Interviewer: A tryptophan sits on a strand of our target, the Bacillota regulatory protein ArsR, in a site that also holds cysteines and glutamates.

The target sequence is: MLEELQKVFKAMGQSTRLKILMLAANRTLCVCELEYILGITQSAVSQHLRILKEANLVIETREGQWAFYSLNKKYLEKIAGNIKTIFGEDLIKCSELSEEIKRLEYLEKHPIITCKRPDTPH

The starting 64-residue minibinder is: DEEEREFRREMGFGYARFRREMERRGLLGSETYSEYRRAFVDARDEREMRAAVEKMERYLEENR

A model of the two together, with the target as the first chain:
Amino acid sequence: MLEELQKVFKAMGQSTRLKILMLAANRTLCVCELEYILGITQSAVSQHLRILKEANLVIETREGQWAFYSLNKKYLEKIAGNIKTIFGEDLIKCSELSEEIKRLEYLEKHPIITCKRPDTPH
Amino acid sequence: DEEEREFRREMGFGYARFRREMERRGLLGSETYSEYRRAFVDARDEREMRAAVEKMERYLEENR
Repeated sequence: MLEELQKVFKAMGQSTRLKILMLAANRTLCVCELEYILGITQSAVSQHLRILKEANLVIETREGQWAFYSLNKKYLEKIAGNIKTIFGEDLIKCSELSEEIKRLEYLEKHPIITCKRPDTPH
Repeated sequence: DEEEREFRREMGFGYARFRREMERRGLLGSETYSEYRRAFVDARDEREMRAAVEKMERYLEENR
């Protein structure tokens, strides 16, 4: 779950790629149209689209040498649900935090802790 | 070359506009769309490609 969200956030973490996702949300667009709309080179558009496609954020449809792109709405709905889950549910269910949860539980059982961090066990 | 790139861009705009309008009408699965798509995609030279785009534009004009 966290690895998948990290890849998605990394792909979305660029203003041009966010613009592409917003433009493709309600219409299918080709590279030539995105080049014109965004005012950037075809190679730059193609690089952004490759990153978005690898993150499963856009759907590519090829018709001969022409490629068309639309937003992957179903996948974004899944991702939105996952974001809700990691911040709104019981942390004990997150195996990716198992060591951190153990340390949290230790702190909760030992309330007299000054500004020192626990060292390696004896 | 540059002239060939400009030609293909212009044809790309025409094809993309036709496809988008057919998508809006729910006709991408139709035999009509498939016939226009094949004429464009399988065009053997620039003359055939331009003729395909012109037919697409005529179709949209006649079938608003």

How do they meet?

Designer: The binder's first helix lies across that tryptophan, Trp66, and the target's Phe68, Cys30 and Cys32. Its second helix meets target Glu63 and Trp66. The structures are computed, and every binding outcome is a prediction drawn from them, with nothing measured.

Interviewer: The first trial is R19K. Binder Arg19, on helix 1, rests against target Phe68 and forms a salt bridge with Glu63. What is the effect on binding?

Designer: Negative, by prediction. No reliable pose emerges, so contacts cannot explain it. Perhaps lysine lacks a flat group to lay against Phe68.

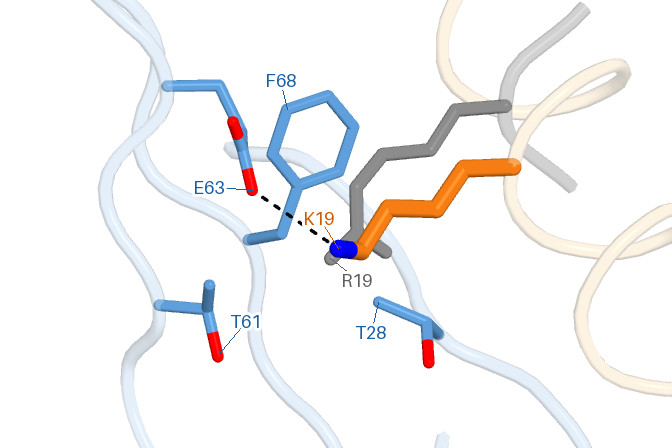
R19K, with the old side chain gray, the new one orange, and target Thr28, Thr61, Glu63 and Phe68 blue. Dashes in these pictures mark polar contacts in a single prediction; a bond that most other predictions lack is treated as absent in the text.

Interviewer: Binder Glu23, on helix 1, hydrogen-bonds to target Thr28. Does binding go down after E23T?

Designer: Yes, predicted binding goes down. The binder's placement becomes uncertain, though threonine may be too short to reach Thr28.

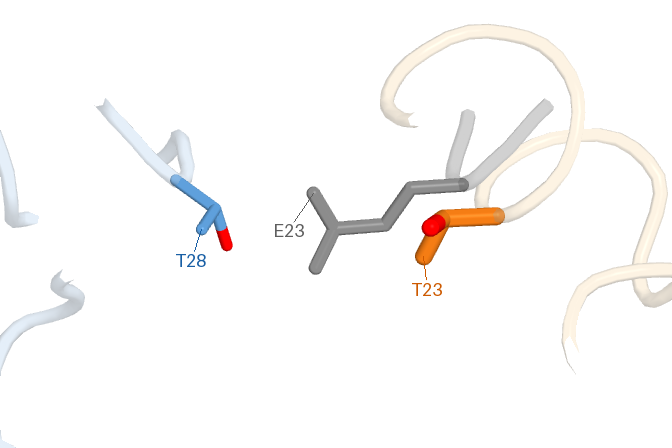
E23T beside target Thr28.

Interviewer: On helix 2, binder Arg37 leans on target Glu63. Say whether R37K raises binding.

Designer: It does, in the prediction. Lysine keeps both the positive charge and the contact with Glu63, so the contacts leave the gain unexplained. R37K is carried forward.

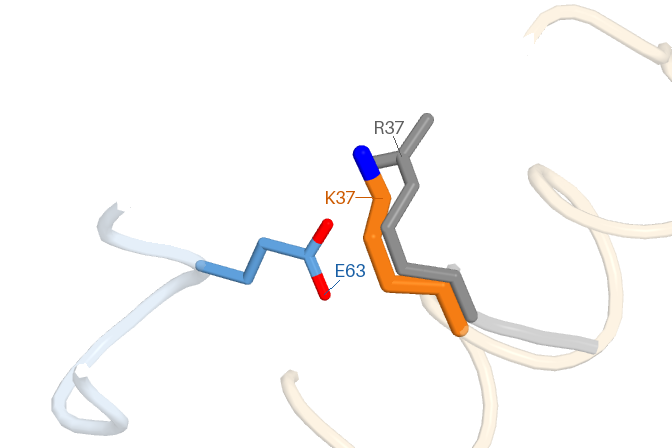
R37K beside target Glu63.

Interviewer: E23L puts leucine in place of the binder glutamate that bonds to target Thr28. Does it impair binding?

Designer: Yes, modelled binding is impaired relative to the best design so far. Leucine only grazes Thr28, and its side chain cannot hydrogen-bond, which probably accounts for the loss.

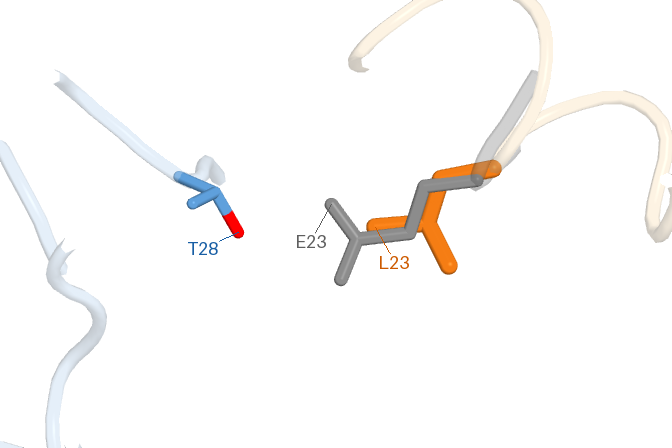
E23L beside target Thr28.

Interviewer: Next is Y15F/R19Y/F40L. Binder Tyr15, on helix 1, hydrogen-bonds to target Glu63 and contacts Trp66 and Phe68. Binder Arg19 meets Glu63 and Phe68, and Phe40, on helix 2, meets Trp66. Is this likely to be harmful?

Designer: No, it is predicted to be beneficial, and all three mutations stay. Phe15 fits against Glu63, Trp66 and Phe68, Tyr19 lies against target Thr28 and Phe68, and Leu40 brushes Trp66. Elsewhere on the binder, Lys37 gains a salt bridge to Glu63, Arg20 reaches Thr28, and Val41 meets target Gly64. Broader packing may explain the gain, but this trial alone cannot credit any one mutation.

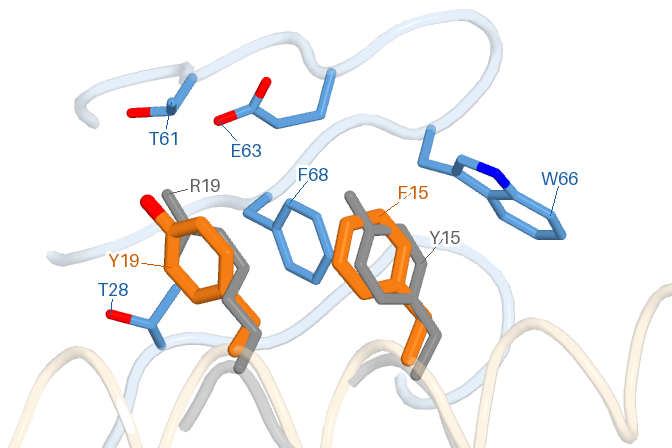
R19Y and Y15F among target Thr28, Thr61, Glu63, Trp66 and Phe68.

Interviewer: Binder Gly12, on helix 1, makes faint contact with target Cys30, Cys32 and Trp66. What is the effect of G12L?

Designer: Strongly negative, as computed, with no dependable pose. The helix probably passes too close to the target here to leave room for leucine.

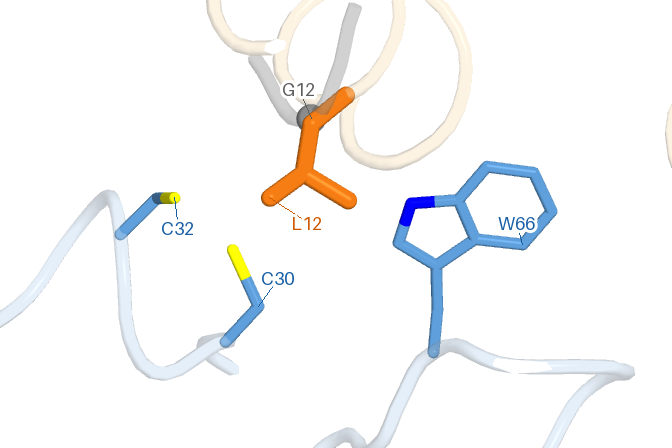
G12L near target Cys30, Cys32 and Trp66.

Interviewer: Take R5A/Y33M/K37S. Binder Arg5, on helix 1, skims target Glu35 and Gln42. On helix 2, Tyr33 hydrogen-bonds to target Glu63 and Lys37 pairs with its charge. Does binding go down?

Designer: Yes, predicted binding falls sharply. Ala5 has no lasting contact, while Met33 and Ser37 hardly reach Glu63. Binder Arg9 loses its salt bridge to Glu35, although Tyr19 picks up target Thr61. Stripping Glu63 of its polar partners is a plausible cause, but the three effects cannot be separated.

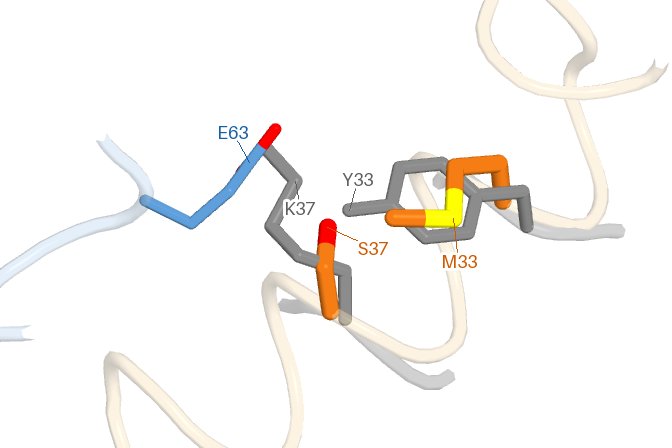
K37S and Y33M beside target Glu63.

Interviewer: Binder Arg20, on helix 1, lies against target Arg27 and Thr28, hydrogen-bonds to the Thr28 backbone and forms a salt bridge with Glu33. Does R20Y raise binding?

Designer: It doesn't; it lowers predicted binding. Tyrosine keeps only the Arg27 contact, suggesting that arginine's charge and hydrogen-bond donors matter here.

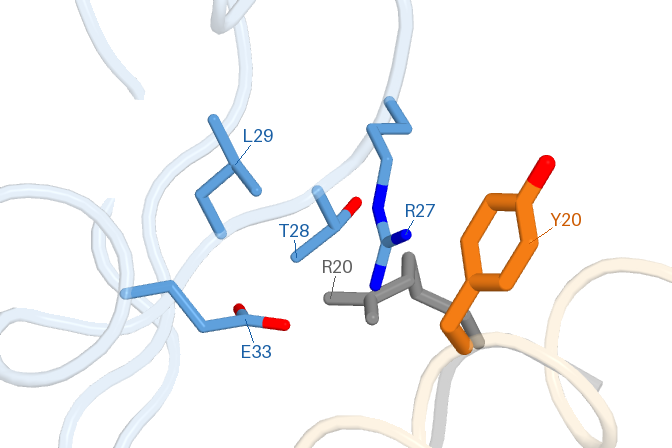
R20Y among target Arg27, Thr28, Leu29 and Glu33.

Interviewer: Binder Arg9, on helix 1, forms a salt bridge with target Glu35. Does R9L impair binding?

Designer: No, it improves modelled binding and joins the best design so far. Leu9 settles against target Cys32, while binder Arg8 takes over the Glu35 bridge and gives up a hydrogen bond to target Gln65. The design seems to gain a hydrophobic contact while keeping Glu35 paired.

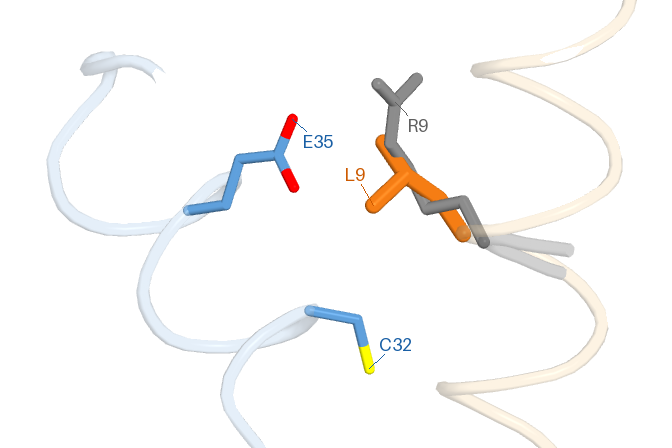
R9L near target Cys32 and Glu35.

Interviewer: Y19R restores the original arginine where binder Tyr19 touches target Thr28 and Phe68. Is that likely to be harmful?

Designer: Yes, it is predicted to be very harmful. Arginine regains the Glu63 salt bridge and still meets Phe68, but binder Ala16 loses target Cys30, Arg20 loses its packing against Thr28, and Glu23 loses its hydrogen bond. This isolates Tyr19 as valuable in the current design, perhaps because its ring helps seat the neighbouring residues.

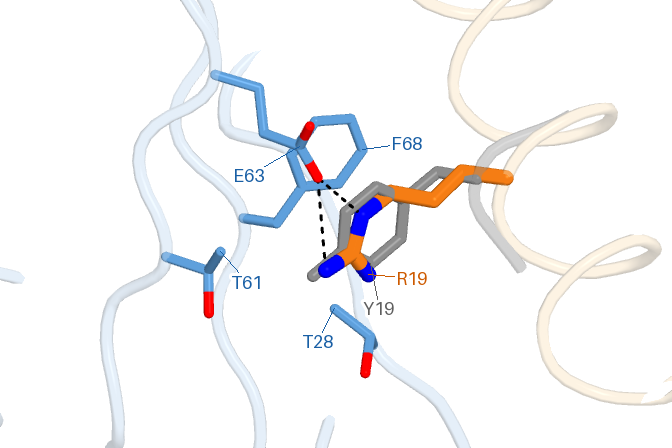
Y19R among target Thr28, Thr61, Glu63 and Phe68.

Interviewer: Binder Phe15 nestles among target Glu63, Trp66 and Phe68. What is the effect of F15W?

Designer: Strongly negative, by prediction. Tryptophan touches the same residues, but binder Ala16 parts from target Cys30, and binder Met49, on helix 3, from Trp66. The larger ring may wedge the surfaces apart.

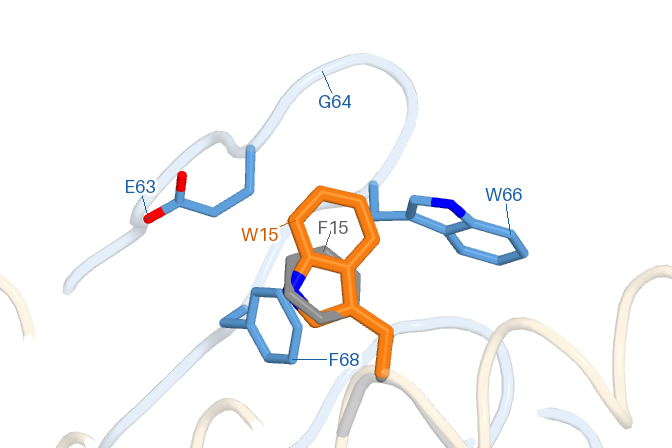
F15W among target Glu63, Gly64, Trp66 and Phe68.

Interviewer: E23R reverses the charge of binder Glu23, the hydrogen-bond partner of target Thr28. Does binding go down?

Designer: Yes, computed binding drops steeply. Arginine still bonds to Thr28, and binder Tyr19 gains target Glu63, but binder Ala16 and Arg20 lose their packing against Cys30 and Thr28 respectively. A hydrogen bond alone seems insufficient, so glutamate's charge or shape probably matters too.

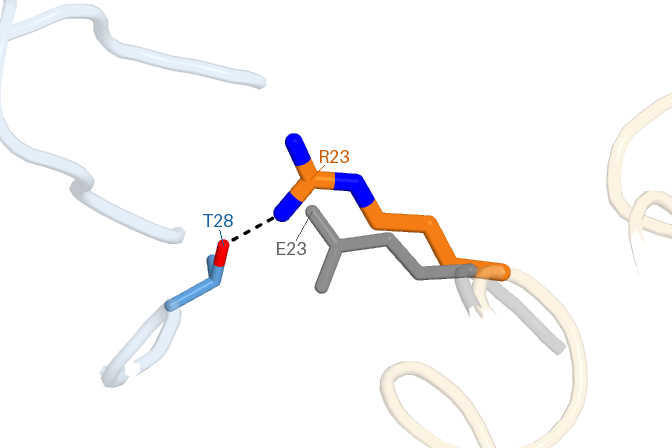
E23R beside target Thr28.

Interviewer: Binder Phe13, on helix 1, covers Cys32, Glu33 and Tyr36 on a target helix. Say whether F13I raises binding.

Designer: It doesn't; predicted binding is lower. Isoleucine manages only a light touch on Glu33, although binder Leu9 gains target Glu35. The branched side chain probably cannot span the patch that the ring covers.

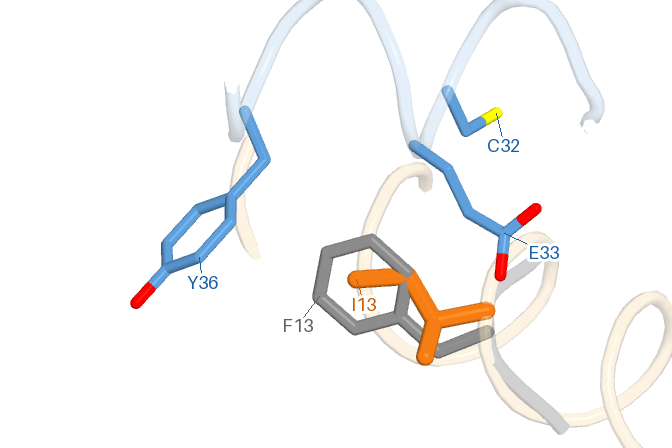
F13I near target Cys32, Glu33 and Tyr36.

Interviewer: F15E puts an acid where binder Phe15 meets target Glu63, Trp66 and Phe68. Does it impair binding?

Designer: Yes, modelled binding is severely impaired. There is no trustworthy pose to inspect, but losing the ring and putting a negative charge beside Glu63 could both contribute.

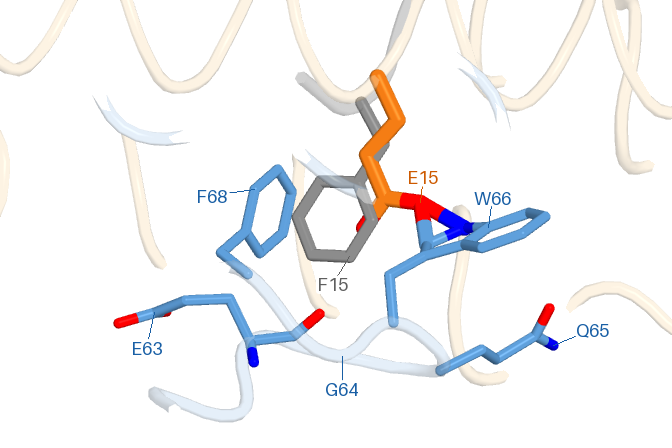
F15E among target Glu63, Gly64, Gln65, Trp66 and Phe68.

Interviewer: Consider F13Y/R20M/L40V. Binder Phe13 contacts target Cys32, Glu33 and Tyr36; binder Arg20 engages Arg27, Thr28 and Glu33; and binder Leu40 now rests on Trp66. Is the combination likely to be harmful?

Designer: Yes, very harmful in the prediction, and no clear pose emerges. Methionine cannot make Arg20's polar contacts, which would fit the R20Y result, but any of the three could contribute.

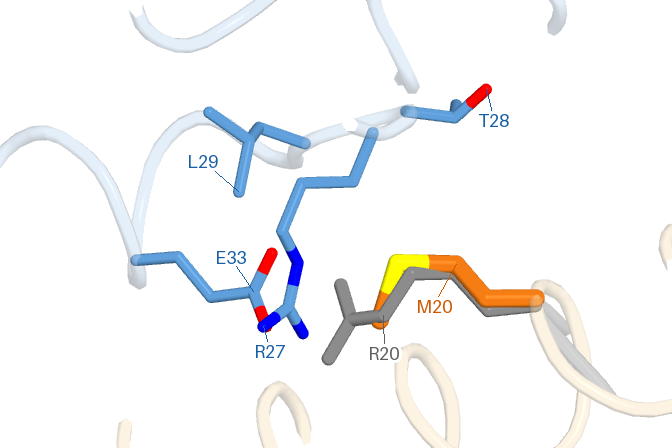
R20M among target Arg27, Thr28, Leu29 and Glu33.

Interviewer: In L9A/G12S/L40V, binder Leu9 starts against target Cys32, Gly12 just within reach of Cys30, Cys32 and Trp66, and Leu40 against Trp66. What is the effect?

Designer: Negative, as computed. Ala9 scarcely reaches Cys32, Ser12 now presses on it, and Val40 keeps Trp66. Binder Arg8 trades its Glu35 bridge for a hydrogen bond to target Gln65, and Tyr19 gains target Thr61. Losing the leucine contact with Cys32 may matter, though no mutation is isolated.

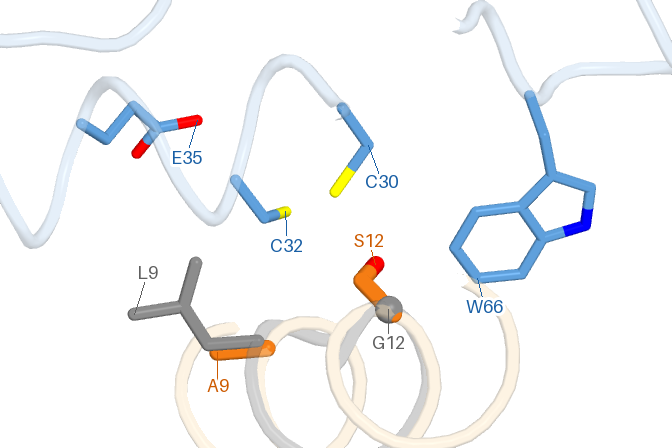
G12S and L9A near target Cys30, Cys32, Glu35 and Trp66.

Interviewer: Which design is best overall?

Designer: The one carrying R9L/Y15F/R19Y/R37K/F40L. Its predicted binding is far better than that of the starting design, and its interface is modelled with confidence.

Its sequence is: DEEEREFRLEMGFGFARFYREMERRGLLGSETYSEYKRALVDARDEREMRAAVEKMERYLEENR

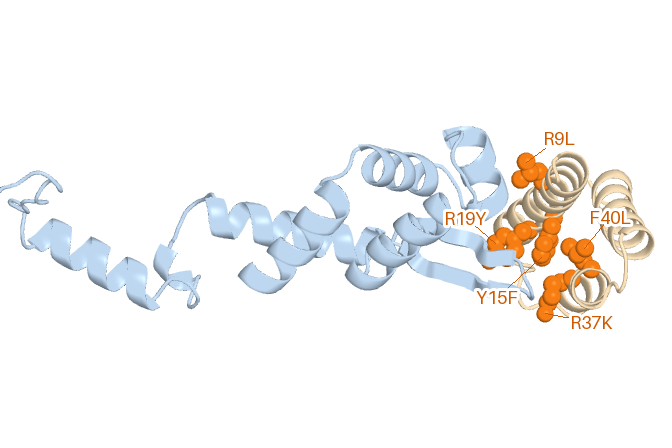
The final complex, with the target pale blue, the binder pale orange, and side chains that differ from the start as orange spheres.

Interviewer: What does this target want from a binder?

Designer: The predictions favor three aromatic residues on binder helix 1: Phe13 over target Cys32, Glu33 and Tyr36; Phe15 against Trp66 and Phe68; and Tyr19 against Thr28 and Phe68. Near the target's cysteines, they favor leucine at binder position 9 and little bulk at position 12.

Polar contacts complete the favored interface. Binder Arg20 engages target Glu33 and the Thr28 backbone, binder Glu23 bonds to Thr28, and binder Arg5 and Arg8 pair with target Glu35. From helix 2, Tyr33 and Lys37 hold target Glu63 while Leu40 meets Trp66, though the separate worth of Tyr33 and Leu40 is untested.

The predictions disfavor leucine at 12, isoleucine at 13, an oversized or acidic residue at 15, a basic residue at 19, and the replacements tried for Arg20 and Glu23. They also suggest judging a salt bridge by what happens around it, since the better design gives one up at both 9 and 19 while other binder residues partner those target glutamates.